# Varying an antibody Fv against a DUF1508 protein

The target was a DUF1508 domain-containing protein from Flavobacteriia.

Target sequence: MSAFIISKRINDEYKFEFTSRRGKVIFTSNNFELKFECEDEIEFLKATVGDAVFLKFKSSRGKFFFRLIIHDKEMAISRKYTTQLLLQKGIDEIIKYASKSEILDFSNNDFTFFDDLEQEQ

Starting Fv, with heavy and light chains each numbered sequentially: VH: EVQLVQSGAEVKKPGESLKISCKGSGYTFTFGPIGWVRQMPGKGLEWMGDIGPSSLKPYYSEKFKVQVTISADKSISTAYLQWSSLKASDTAMYYCARASRSQGQAYAYWGQGTLVTVSS VL: DIVMTQTPLSLSVTPGQPASISCRSSQSLDQYELIGVVHWYLQKPGQSPQLLIYEVSNRYEGVPDRFSGSGSGTDFTLKISRVEAEDVGVYYCMQTLQRPYTFGQGTKVEIK

The predicted pose of the binder on its target:
Amino acid sequence: MSAFIISKRINDEYKFEFTSRRGKVIFTSNNFELKFECEDEIEFLKATVGDAVFLKFKSSRGKFFFRLIIHDKEMAISRKYTTQLLLQKGIDEIIKYASKSEILDFSNNDFTFFDDLEQEQ
Amino acid sequence: EVQLVQSGAEVKKPGESLKISCKGSGYTFTFGPIGWVRQMPGKGLEWMGDIGPSSLKPYYSEKFKVQVTISADKSISTAYLQWSSLKASDTAMYYCARASRSQGQAYAYWGQGTLVTVSS
Amino acid sequence: DIVMTQTPLSLSVTPGQPASISCRSSQSLDQYELIGVVHWYLQKPGQSPQLLIYEVSNRYEGVPDRFSGSGSGTDFTLKISRVEAEDVGVYYCMQTLQRPYTFGQGTKVEIK
């Protein structure tokens, strides 16, 4: 299923990604200092995706991407796609599934997990 | 099949109120904003405003901001355009149209139009 | 508000000949590799407008390949390679970069 994935970066900031039904990242959010800010942004996006604007770009290397805008706020930037058709499939996945997608929190490791991660790595 | 079906033609007198409707079917009303477009007799298209399907928050062109109210009822997939007090200068064809979020907000689907005639 | 200015406002075309319609915006409609947000519509006599071209150059489904769009910055063009009788009507450009969205004044195309 398509899903929102919350993760914690090495600098202790949070982000979310939206993934396709095949597990590929479609877009990545900005960073958030606090997890609840990240969670709130996901809920806002899910509630308002019907109002979304997808601004489409072609990079100098010939790849395609979009910026996701809701109510004049940039919510996320997509991964790079090789064709405009593939970019459009990513947009269509968001339109169809984002509002009903689950939220999977992979950031629930805390400072004690930091010691455990070093042990496991 | 996506369709936008508008309410029928109206003949009104100045000072009367009016509410016209635009009902969507086929794909859901929530796929993109519904816009309202005025065409005065023999004139071009004028964008009046739109309403987002998620928030139901209208946006108005400044020209129309005080003259009309844009609203929607999500439960019956219907958008509305209404006047509290019509003027003769409101005589026009009014179209609703649905934006495609995947196609740059282009109006991919149009209602058949509602002719509003305001005369003494 | 972004003003869209079409030229010509009227065009008489011999059947089978090309036609070209220009739309100029008061502000740039593409920045930093942004794909433009200019669309073209045809309103045939007595009908609602219909989408022909979206995002500068993409033909909408079912639109014949004799219609093409191009442009960048402030200058956008709709071309009809060979005008047919069914192409008669008024053509409008529209920007959706920012609200309020705006149409050009229209270009009436007739067969002479």

All structures and binding effects described here were predicted by computer, not measured in a lab.

## Step 1: Light positions 35 and 55

Light Ile35 to Thr with light Glu55 to Gln reduced predicted binding, so the starting design remained the baseline. Threonine kept a backbone hydrogen bond to target Lys56 and contact with Phe64, but stopped packing against Lys56 and Phe57. Neutral glutamine lost the salt bridge to target Lys56. Either loss could have been responsible.

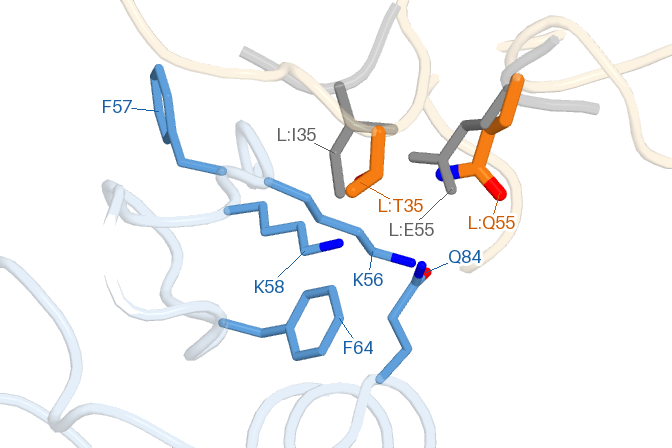
Light Ile35 to Thr and Glu55 to Gln near target Lys56, Phe57 and Phe64, with old side chains gray, new ones orange and target residues blue. Throughout, dashed lines are the polar contacts of just the one model drawn; only those that persist from model to model count as bonds in the text.

## Step 2: Heavy positions 31 and 54

Heavy Phe31 to Leu plus heavy Ser54 to Lys was predicted to destabilize the complex severely. The phenylalanine had rested against target Ile95, while the serine had hydrogen-bonded to target Gly50 and Asp51. The variant could not be placed reliably, leaving the cause unclear.

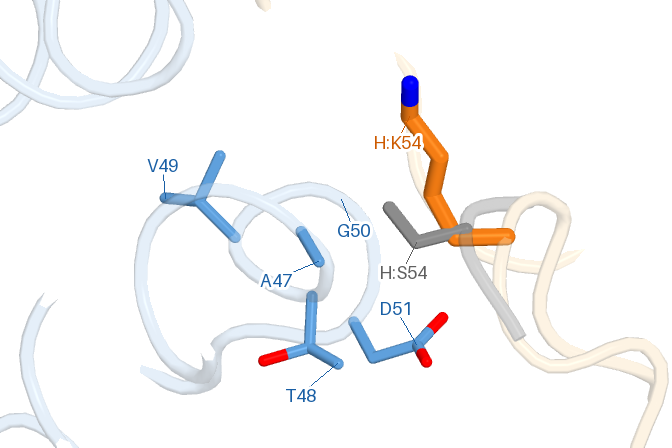
Heavy Ser54 to Lys beside target Thr48, Gly50 and Asp51.

## Step 3: Heavy position 101 and light position 55

With heavy Arg101 to Val and light Glu55 to Lys, computed binding went down sharply. The arginine had reached target Val49, Gly50, Phe54 and Ile95, and the glutamate had paired with target Lys56. No dependable structure emerged, so valine's short reach and repulsion between the lysines were only possible explanations.

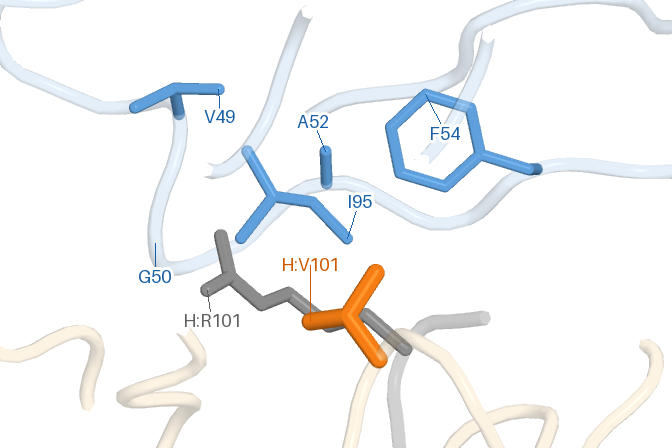
Heavy Arg101 to Val with target Val49, Gly50, Phe54 and Ile95.

## Step 4: Heavy position 54

Heavy Ser54 to Tyr had a negative predicted effect. Serine had touched target Thr48 and hydrogen-bonded to Gly50 and Asp51 in a short helix, whereas tyrosine merely lay against Gly50. Its hydroxyl, at the far end of a ring, probably could not stand in for serine's.

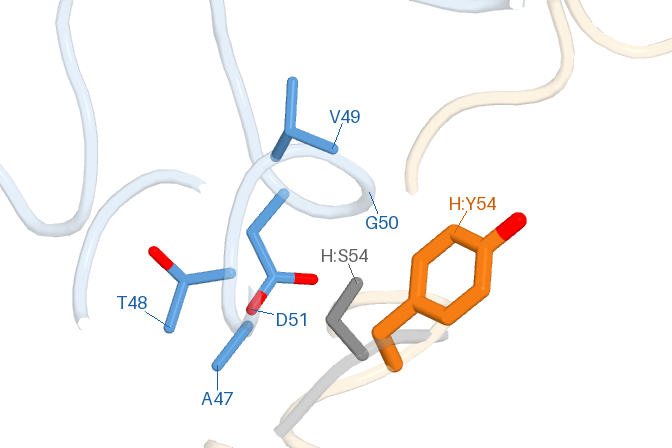
Heavy Ser54 to Tyr alongside target Ala47 through Asp51.

## Step 5: Heavy position 54

Heavy Ser54 to Thr reduced predicted binding. Threonine retained a hydroxyl, yet lost the same hydrogen bonds and the contact with target Thr48. Even an extra methyl group seemed to disturb the fit against this helix.

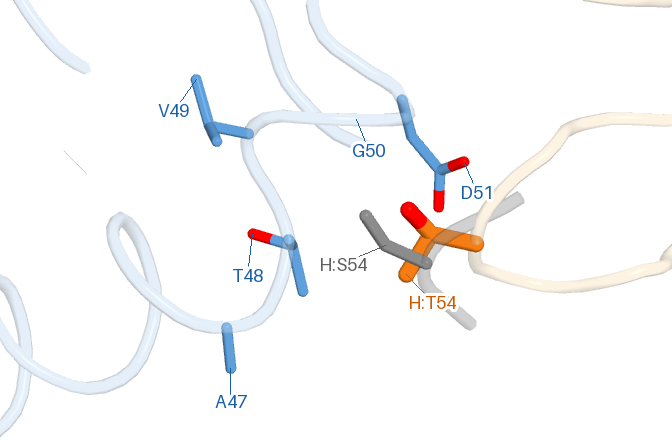
Heavy Ser54 to Thr near target Thr48, Gly50 and Asp51.

## Step 6: Heavy position 102

Heavy Ser102 to Thr left predicted binding about the same and was not kept. The backbone hydrogen bond to target Lys56 survived, while hydrogen bonding to target Gln88 gave way to packing, apparently an even trade.

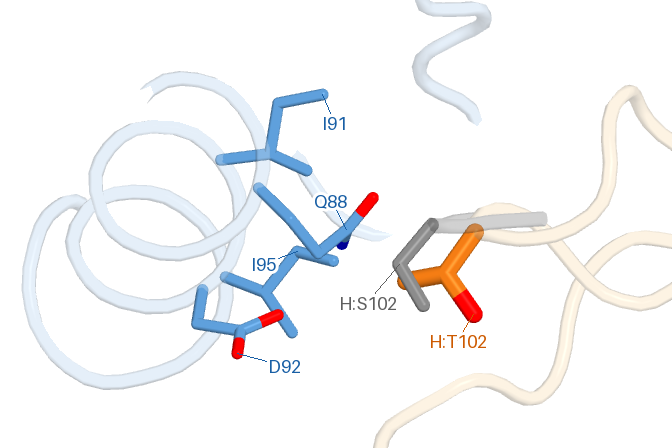
Heavy Ser102 to Thr with target Gln88, Ile91 and Asp92.

## Step 7: Light position 33

Light Glu33 to Gly was predicted to stabilize the complex and entered the baseline. Glycine preserved the backbone-to-backbone hydrogen bond with target Lys58, but shed glutamate's packing against Lys58 and Ser59 and its bond to Ser60. Lost contacts alone did not explain the gain, though glycine's flexibility may have eased the loop against the target strand.

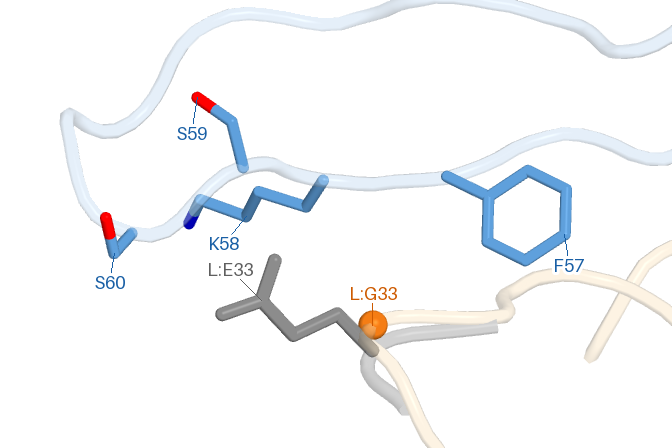
Light Glu33 to Gly beside target Lys58, Ser59 and Ser60.

## Step 8: Heavy position 54 and light position 34

Heavy Ser54 to Gly with light Leu34 to Trp sent computed binding far below the new baseline. Without a side chain, glycine kept only its backbone bond to target Asp51. Tryptophan still met target Phe57 but lost Leu55, perhaps because of its bulk. Their separate effects could not be untangled.

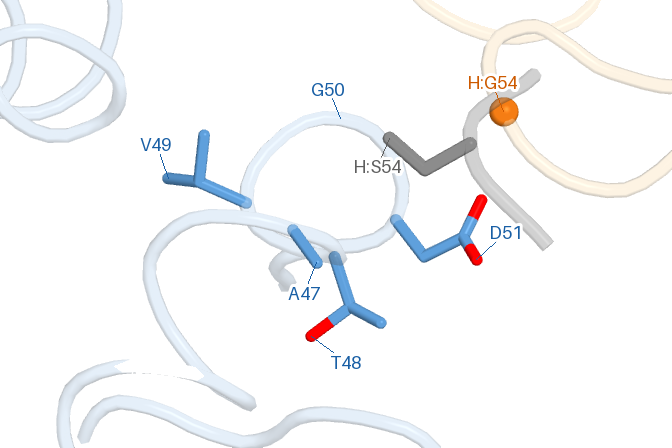
Heavy Ser54 to Gly with target Thr48, Gly50 and Asp51.

## Step 9: Heavy position 101 and light position 34

Heavy Arg101 to Gln with light Leu34 to Ile improved predicted binding, and both were carried forward. Arginine had hydrogen-bonded to the target backbone at Val49. Glutamine extended that bonding to Gly50 and Ala52, staying against Phe54 but leaving Ile95. Its amide, both a donor and an acceptor, plausibly suited this exposed backbone. Isoleucine touched target Leu55 and Phe57 as leucine had, but neither mutation was tested alone, so either could have contributed.

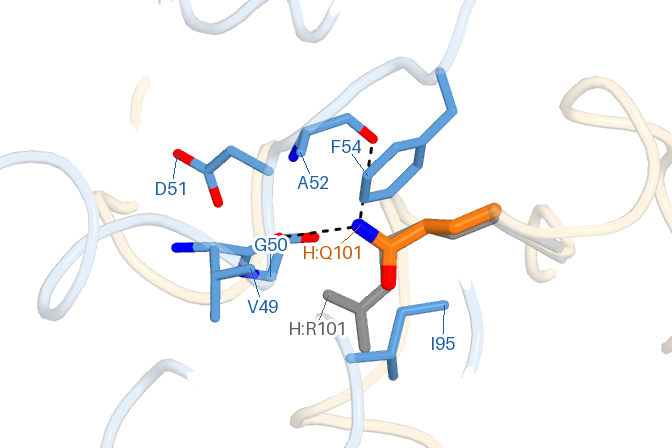
Heavy Arg101 to Gln among target Val49, Gly50, Ala52 and Phe54.

## Step 10: Heavy position 54 and light position 32

For heavy Ser54 to Val with light Tyr32 to Glu, the predicted effect was negative. Valine nestled against target Thr48, Gly50 and Asp51, but had no hydroxyl to bond to the Gly50 backbone. Light position 32 only grazed target Phe57 before and after. Losing serine was the likelier cause, given steps 4 and 5.

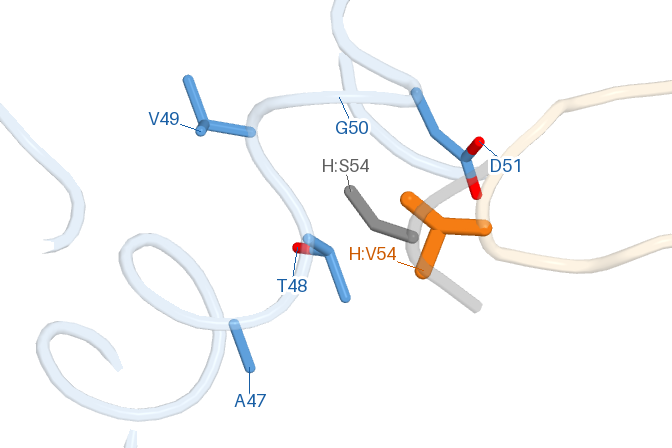
Heavy Ser54 to Val next to target Thr48, Gly50 and Asp51.

## Step 11: Heavy positions 31 and 59

After heavy Phe31 to Val and heavy Tyr59 to Gln, computed binding held roughly steady, and the baseline stood. Valine lost the ring's contact with target Ile95, suggesting that it was dispensable. Glutamine brushed target Asp72, where tyrosine had made no lasting contact.

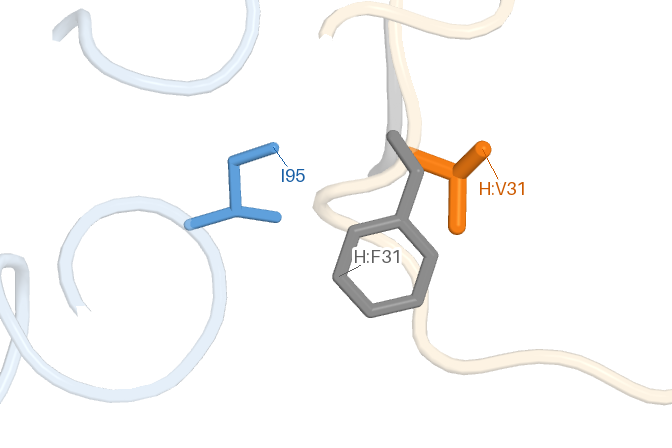
Heavy Phe31 to Val with target Ile95.

## Step 12: Heavy position 101 and light position 34

Heavy Gln101 to Met with light Ile34 to Ala was predicted to be about neutral and was not adopted. Methionine gave up glutamine's hydrogen bonds, kept contact with target Gly50 and Phe54, and reached Ile95. Alanine held target Phe57 but released Leu55, which light Leu97 picked up. New nonpolar contacts may have offset the losses.

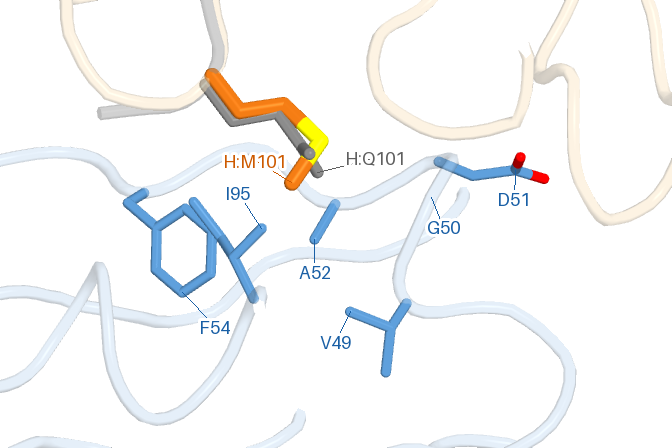
Heavy Gln101 to Met among target Gly50, Phe54 and Ile95.

## Step 13: Heavy position 30

Heavy Thr30 to Asp left predicted binding essentially unchanged, so the baseline stayed. Threonine had skimmed target Gly50, while aspartate lay against target Ile95. Heavy Phe29 gained contact with target Asp92 and Ile95, but heavy Ser102 lost a hydrogen bond to target Gln88, possibly cancelling any benefit.

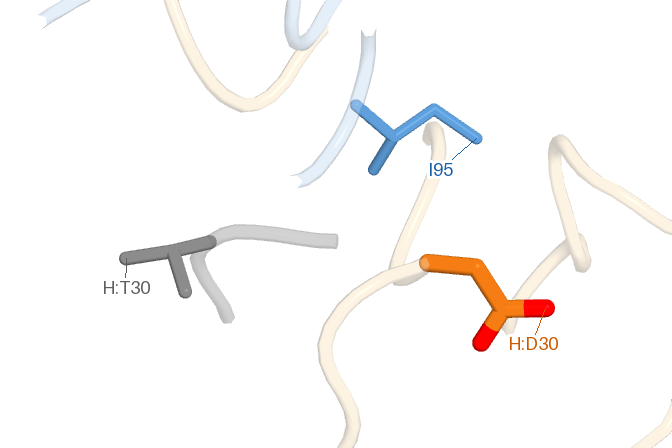
Heavy Thr30 to Asp near target Ile95, with the old binder overlaid on the new pose.

## Step 14: Light position 99

Light Arg99 to Phe hardly moved computed binding and was set aside. Arginine had only glancing contact with target Val53, and phenylalanine found no steady partner, as might be expected at an interface's rim. Elsewhere, heavy Ser102 switched from target Gln88 to Ile91 and Asp92.

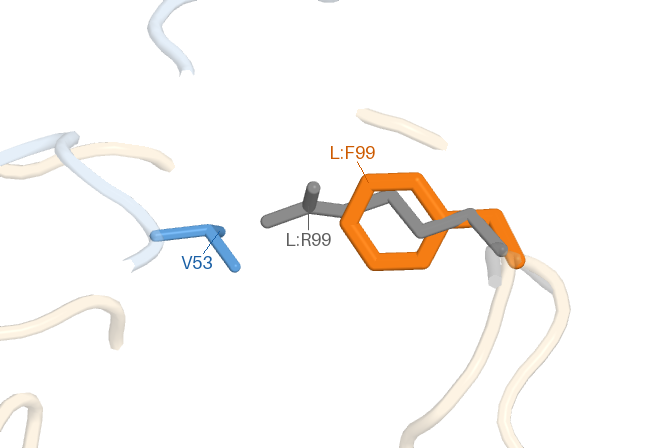
Light Arg99 to Phe with target Val53.

## Step 15: Heavy position 102

Heavy Ser102 to Thr, now on the updated baseline, had no clear predicted effect and was not retained. Threonine kept the backbone bond to target Lys56 and exchanged hydrogen bonding to Gln88 for packing against Gln88 and Ile91. Either small side chain seemed to suit this helix face.

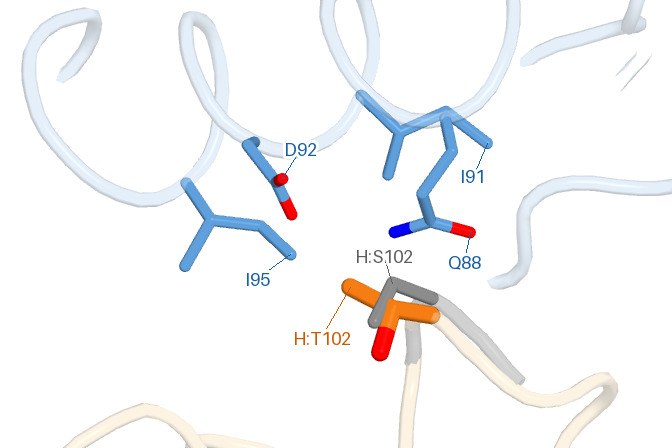
Heavy Ser102 to Thr beside target Gln88 and Ile91.

## The best design and what the target wants

The best variant combined light Glu33 to Gly, light Leu34 to Ile and heavy Arg101 to Gln. Its predicted binding was greatly improved over the start, and its interface was modelled with confidence.

Final sequence: VH: EVQLVQSGAEVKKPGESLKISCKGSGYTFTFGPIGWVRQMPGKGLEWMGDIGPSSLKPYYSEKFKVQVTISADKSISTAYLQWSSLKASDTAMYYCARASQSQGQAYAYWGQGTLVTVSS VL: DIVMTQTPLSLSVTPGQPASISCRSSQSLDQYGIIGVVHWYLQKPGQSPQLLIYEVSNRYEGVPDRFSGSGSGTDFTLKISRVEAEDVGVYYCMQTLQRPYTFGQGTKVEIK

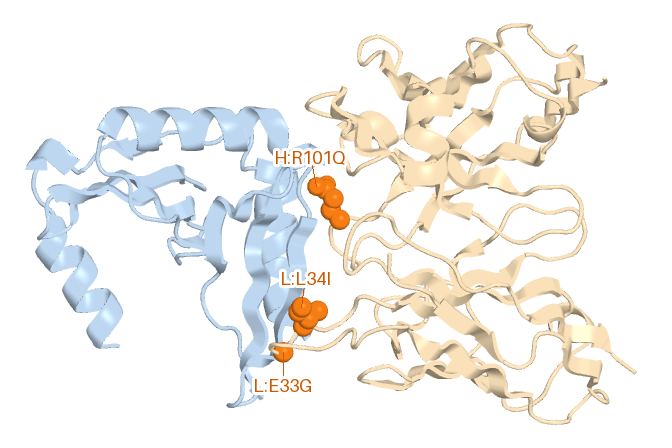
The final complex, with the target pale blue, the binder pale orange and side chains differing from the start as orange spheres.

The predictions favored hydrogen bonds to the target stretch from Val49 to Ala52. Heavy Ser54 and Ser55 supplied small polar side chains there, and every variant replacing Ser54 fared worse. Heavy position 101 did well with glutamine, or with the similarly long, uncharged methionine in a double mutant. Heavy position 102 accepted serine or threonine.

Along the target strand from Leu55 to Lys58, the predictions favored backbone pairing through light Gly33 and Ile35, a modest aliphatic side chain at light position 34, and acidic light Glu55 opposite target Lys56.

They argued most clearly against larger or branched residues at heavy position 54. On the weaker evidence of paired mutations, they also discouraged valine at heavy position 101, tryptophan at light position 34, threonine at light position 35, and removing or reversing the charge of light Glu55.